Replacements in a nanobody designed against a bacterial DUF1491 family protein

Target, a bacterial DUF1491 family protein: MTDDRIPTEIWVTAVMRQCMTKGIPVTVAHKGAIAAGTVMVKIFVQGQGCKLLNQSRDENGNLGWMDIFDGSLVEERKADDYIRRTTSRDPDIWVVEVEDKSGANPFEGKVF

Starting nanobody, numbered sequentially like the target: DVQLVESGGGLVQPGGSLRLSCAYSGSTSGIEELDWYRQAPGKERELVAGIERNDKTGADSTNYADSVKGRFTISRDSAKNTVYLQMNSLKPEDTAVYYCNAEVLIRRRAYDYWGQGTQVTVSS

Computed backbone of the complex, before any changes:
């Protein structure tokens, strides 16, 4: 959740609109809690694999993103399996998928 | 860390059967999935079968590559920390080094651990 306290659905929708304007394919793979769900981003880096980022706070409480595979790009099956397990355990999270050669996170913030 | 040791490979005629074993040890509490992969000469490593605990039912959930469905069965014995691959109706195209893999969560990050591999040869 961002410090701005806007509903997560509003935030996700805004980011999806930005992606569409830039021609970046984007979809919501899993809808979470409208107001306060956290966000996980799957980034399909064409020809290389998948990066998976989970919204998190650092030791100082600052919002950012944890790289689930610790800097590795993984085959899509492994990313999708992690997503499936995580959404089963916590259905309140949102999962947004993008396809982007740069591997850039369409949500802003530091990656831990 | 998780250590994995495969065994049970060997030479078999087409149509034969083999059972592979993978003993896993170490910090095993974070294991999310146990998989068998194989790599034939000159080819990329490919998934053969996987097994995981279904979070909702507590039962094991399995998956298979299309090329082995109906012929191979993955199973595990949690008391022995061992995962098995029963391979029936073996074909020459099943010839490969078979690897055991564990996907492990550590502080919510996912890591892969691999065994050394065991050779399966199906000679016509």

All structures and outcomes described here were computed, and none was measured.

1. For E33D+D112E, the predicted change in binding was a large decrease from the starting design. Binder E33, in CDR1, had formed salt bridges with target R77 and R85, and D112, in CDR3, with target K78. The mutant could not be placed reliably. Both charges were conserved, suggesting that side-chain reach mattered at one or both positions.

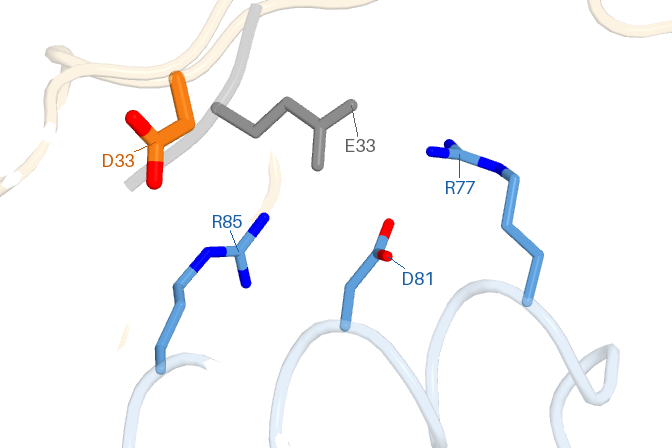
E33D superimposed on the starting pose near target R77, D81 and R85, with the old side chain in gray, the new in orange and target residues in blue. Dashes in these pictures mark polar contacts in a single prediction; some don't hold up in repeat predictions, and the text doesn't count them.

2. For R108E+Y111D, predicted affinity fell far below that of the starting design, which remained the current lead. In CDR3, the backbone of R108 had hydrogen-bonded to target Y82, while Y111 had both hydrogen-bonded to and rested against target D70. No dependable binding mode emerged. An aspartate facing D70 may have been repelled, although the replacements were not tested separately.

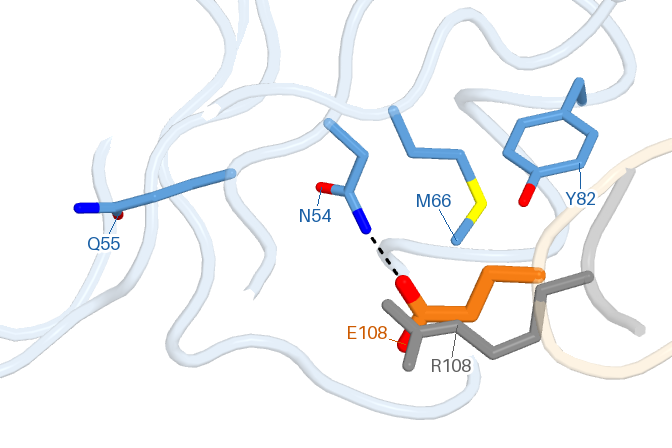
R108E with target N54, Q55, M66 and Y82.

3. The binder bearing D55E+T57I was predicted to bind better and became the current lead. In CDR2, D55 had formed a salt bridge with target R89, whereas E55 made no persistent contact, and neither residue at position 57 did. Binder E103 also lost its salt bridge with target K78. These contacts did not explain the gain.

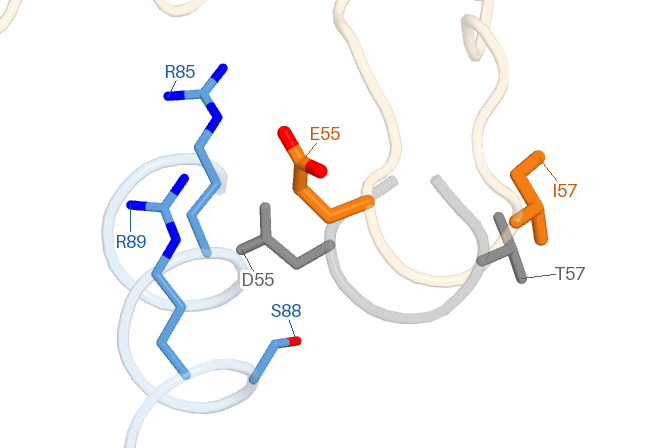
D55E+T57I with target R85, S88 and R89.

4. A110V lowered predicted binding and was not retained. Binder A110, in CDR3, had lain against target F69 and Y82, with a backbone-to-backbone hydrogen bond to I68. Valine preserved these interactions and added packing against I68. Elsewhere, binder E103 regained its salt bridge with target K78, but binder R108 lost its backbone hydrogen bond to target Y82. The larger side chain may have shifted the loop, though the contacts gave no clear cause.

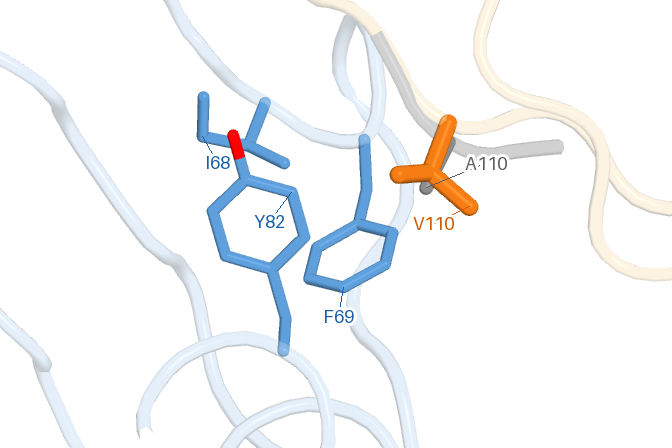
A110V with target I68, F69 and Y82.

5. After E52N, the binder was expected to bind far more loosely than the current lead. Binder E52, in CDR2, had formed salt bridges with R84 and R85 on the target helix, and without it the model settled on no reliable pose. Asparagine is shorter and uncharged, so this single replacement suggested that the arginine pair needed a carboxylate within reach.

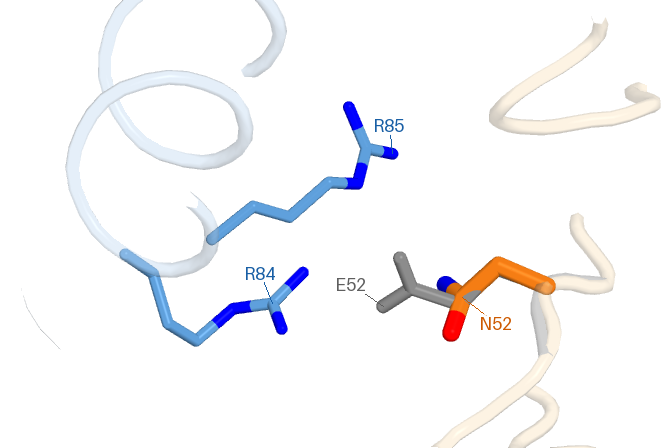
E52N superimposed on the lead's pose, with target R84 and R85.

6. The computed effect of E32K+E103F was a large loss of binding. Binder E32, in CDR1, had paired with target R89, and E103, in CDR3, with target R85. The mutant's placement was uncertain. Removing both acids and bringing a lysine toward these arginines probably spoiled the charge complementarity, but the share of each replacement was unknown.

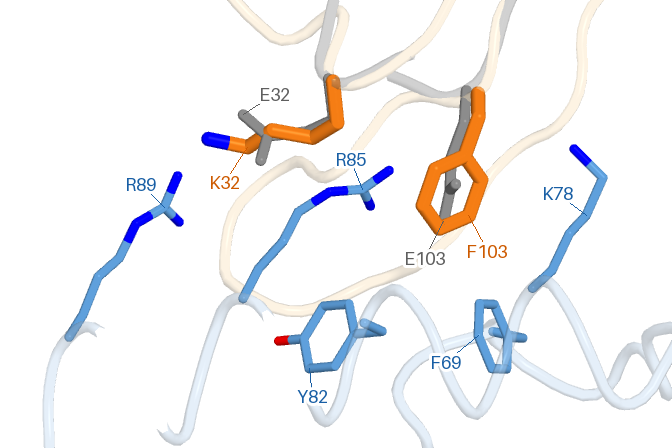
E32K+E103F superimposed on the lead's pose, with target F69, K78, Y82, R85 and R89.

7. For A110T, predicted affinity dropped sharply relative to the current lead. The alanine's backbone bond to target I68 and its packing against F69 and Y82 gave way to an unresolved binding mode. Threonine is close in size to valine, which had kept these contacts, so the likelier difficulty was a polar hydroxyl in a largely hydrophobic site.

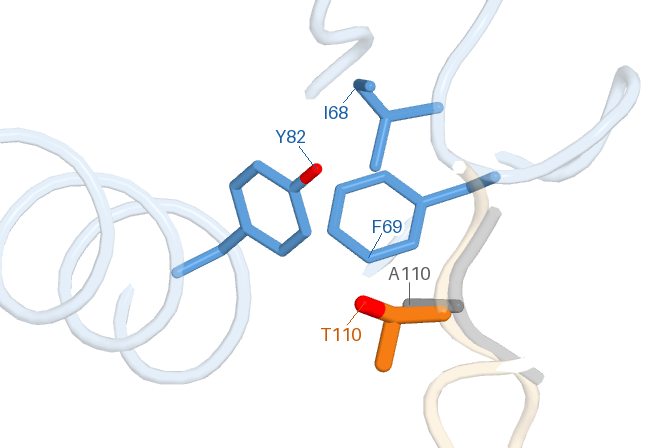
A110T superimposed on the lead's pose, with target I68, F69 and Y82.

8. The binder bearing E32L was predicted to hold the target more tightly and became the current lead. Position 32 exchanged a salt bridge with target R89 for packing against target R85, and binder R108 lost its backbone hydrogen bond to target Y82. Arginine has a nonpolar stem beneath its charged tip. Leucine may have covered that stem while binder E33, E52 and E103 satisfied the charge.

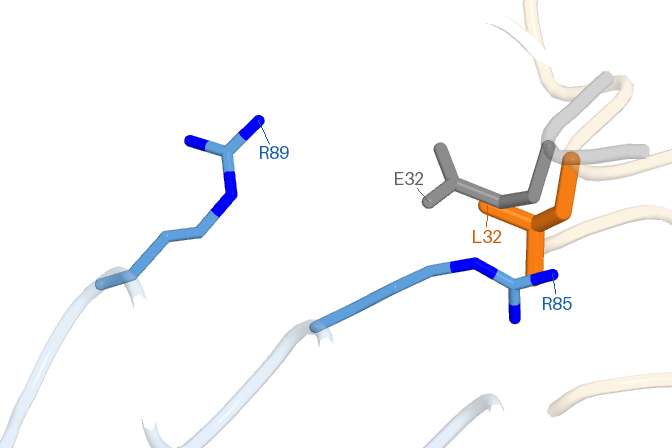
E32L with target R85 and R89.

9. R108L pushed predicted binding far below that of the current lead. Binder R108 had by then been hydrogen-bonding to S56 and lying against M66, both on target strands. Leucine kept the M66 contact, but its side chain could not form the hydrogen bond. Nonpolar packing alone thus appeared insufficient here, and the arginine's polar tip or length probably mattered.

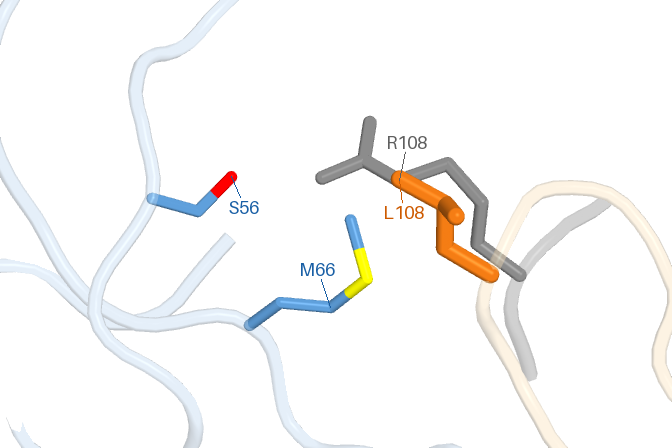
R108L with target S56 and M66.

10. After L32S+E55G+R109Y+Y111F, much looser binding was expected. Binder R109, in CDR3, had formed a salt bridge with target D70 and hydrogen bonds to the backbone of target D67 and F112. Tyrosine removed that charge, phenylalanine removed the hydroxyl that binder Y111 could offer D70, and serine shortened the side chain facing target R85. Binder E55 had lacked a lasting contact. No trustworthy pose was obtained, and no single replacement could be blamed.

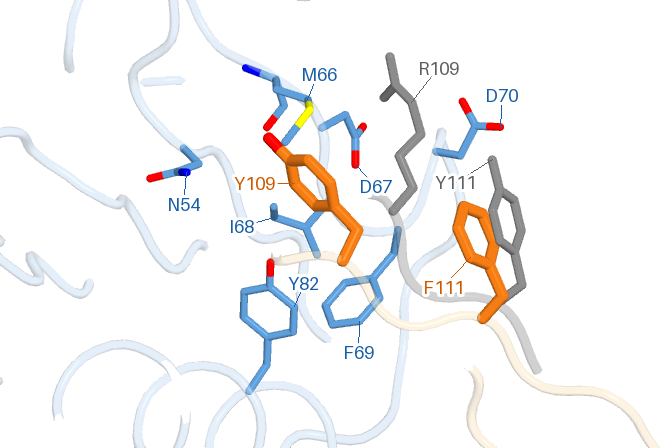
R109Y+Y111F superimposed on the lead's pose, with target N54, M66, D67, I68, F69, D70 and Y82.

11. For L32F+R109F, the predicted change was a large decrease in binding. The mutant had no well-defined position on the target. Phenylalanine at binder position 109 could neither pair with target D70 nor donate the arginine's hydrogen bonds to the target backbone. This was a plausible cause, although the ring replacing binder L32 may also have fitted poorly against target R85.

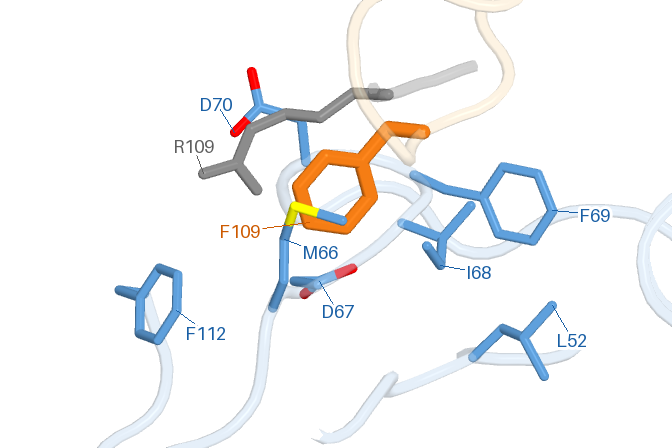
R109F superimposed on the lead's pose, with target L52, M66, D67, I68, F69, D70 and F112.

12. For L32E+N54D+K56R+L105E, computed affinity fell far below that of the current lead. The restored binder E32 lay against target R85 and paired with R89, as did E105 with R89, where L105 had only grazed target Y82. In CDR2, position 54 remained out of contact, while R56 approached the like charge of target R84, where K56 had brushed S88. Binder D35 and E103 gained salt bridges with target K78, and binder N63 a hydrogen bond to R77. However, binder Y37 lost its bond to R77, and D112 its packing on K78. Repulsion and this rearrangement may have outweighed the added salt bridges.

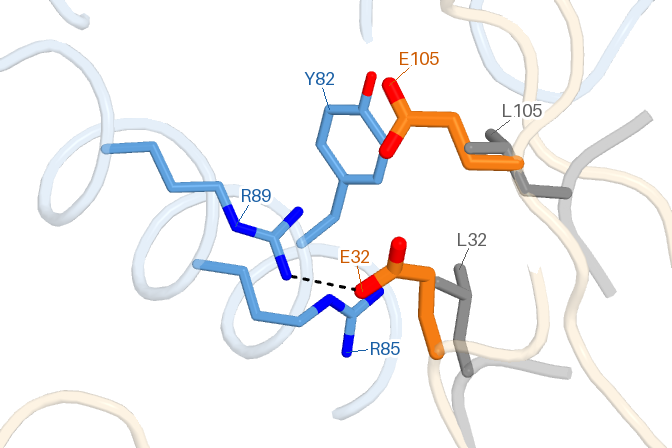
L32E+L105E with target Y82, R85 and R89.

13. The binder bearing R107G was predicted to bind less well than the current lead. Neither residue at this CDR3 position touched the target consistently, and the neighboring R108 recovered its backbone hydrogen bond to target Y82. The contacts therefore did not account for the decline, which might have reflected the flexibility glycine gives a loop.

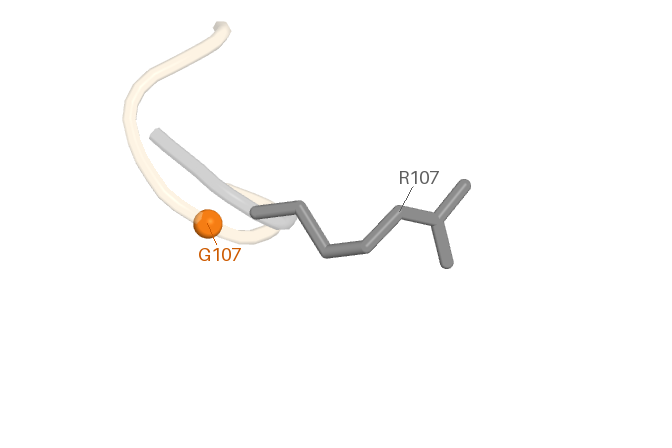
R107G, with no target residue close enough to be drawn.

14. R109Y+A110R drove predicted binding steeply downward. The lead's R109 had engaged target D70 and the nearby backbone, while A110 had bonded to the backbone of target I68 and rested on F69. No convincing complex was modelled. Moving the arginine along by one position probably left D70 without its charged partner and forced a long, charged side chain into a hydrophobic site.

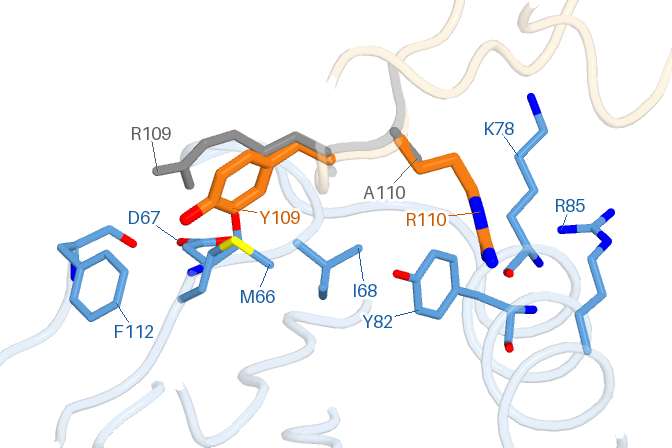
R109Y+A110R superimposed on the lead's pose, with target M66, D67, I68, K78, Y82, R85 and F112.

15. After E55L+K56N+N101T+D112S, the binder was expected to bind far more weakly. Its E55 and K56 had made little or no contact, whereas N101 had hydrogen-bonded to target K78 and D112 had formed a salt bridge with it. The mutant's pose could not be established. Loss of the lysine's partners was the most evident explanation, though it was not isolated.

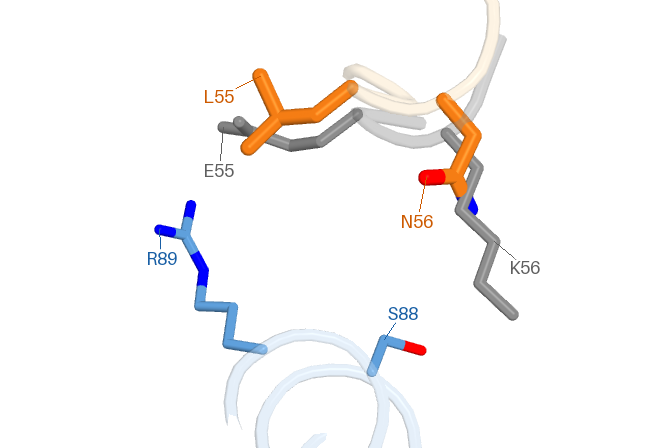
E55L+K56N superimposed on the lead's pose, with target S88 and R89.

16. The modelled effect of E33N+K56R+R108G+Y111L was a large decrease in binding. The replacements removed the binder's charge facing target R77 and R85, its side chain reaching S56 and M66, and its tyrosine bonded to D70. Binder K56 had made only slight contact with target S88. No reliable pose remained, and any of these changes could have contributed.

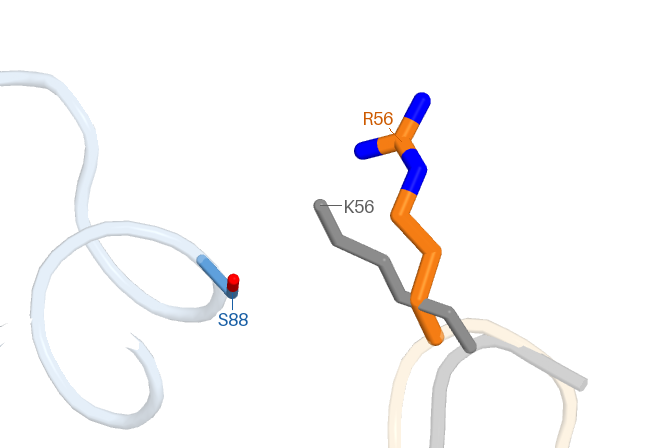
K56R superimposed on the lead's pose, with target S88.

17. For N54D+L105E+R107G+A110V, predicted affinity rose, and the mutant became the current lead. Binder V110 kept the backbone bond to target I68 and packed against I68, F69 and Y82, where the lead's alanine had packed only against F69. Binder E103 gained packing against target K78. Positions 54, 105 and 107 made no persistent contact, so the faint touch of L105 on target Y82 was lost. Fuller hydrophobic packing may have helped, but A110V and R107G had each been unfavorable alone in earlier leads, so the gain appeared to depend on the combination or its background.

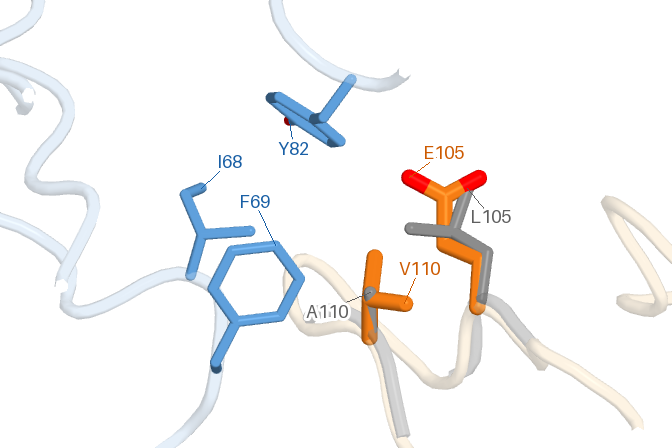
A110V+L105E with target I68, F69 and Y82.

This last mutant was the best design overall. It carried E32L+N54D+D55E+T57I+L105E+R107G+A110V, had a confidently modelled interface and was predicted to bind far better than the starting design.

Final nanobody: DVQLVESGGGLVQPGGSLRLSCAYSGSTSGILELDWYRQAPGKERELVAGIERDEKIGADSTNYADSVKGRFTISRDSAKNTVYLQMNSLKPEDTAVYYCNAEVEIGRRVYDYWGQGTQVTVSS

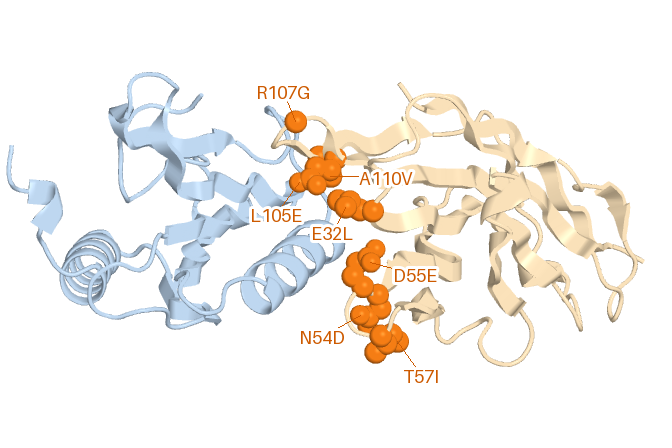
The final complex, with the target in pale blue, the binder in pale orange and side chains that differ from the start as orange spheres.

Overall, the predictions favored acidic side chains facing the target's basic helix: binder E33 against R77 and R85, E52 against R84 and R85, E103 against R85, and D112, assisted by N101, against K78. Of these, only E52 was tested alone. Binder D35 and framework Y37 and L47 also met target R77 but were never varied. At position 32, leucine against target R85 was preferred to glutamate, and salt bridges to target R89 appeared dispensable.

Along target S56 and M66 to D70, the predictions favored arginine at binder position 108 and, on the evidence of combined replacements, arginine at 109 and tyrosine at 111 facing D70. Position 110 called for a small nonpolar side chain against target F69 and Y82, with its backbone bonded to I68. Alanine served, and valine was favored only alongside other replacements. The changes to avoid, by these predictions, were neutralizing or resizing the acids that met the helix, bringing positive charge near its arginines, placing polar or charged groups at position 110, and stripping the polar groups from positions 108, 109 and 111.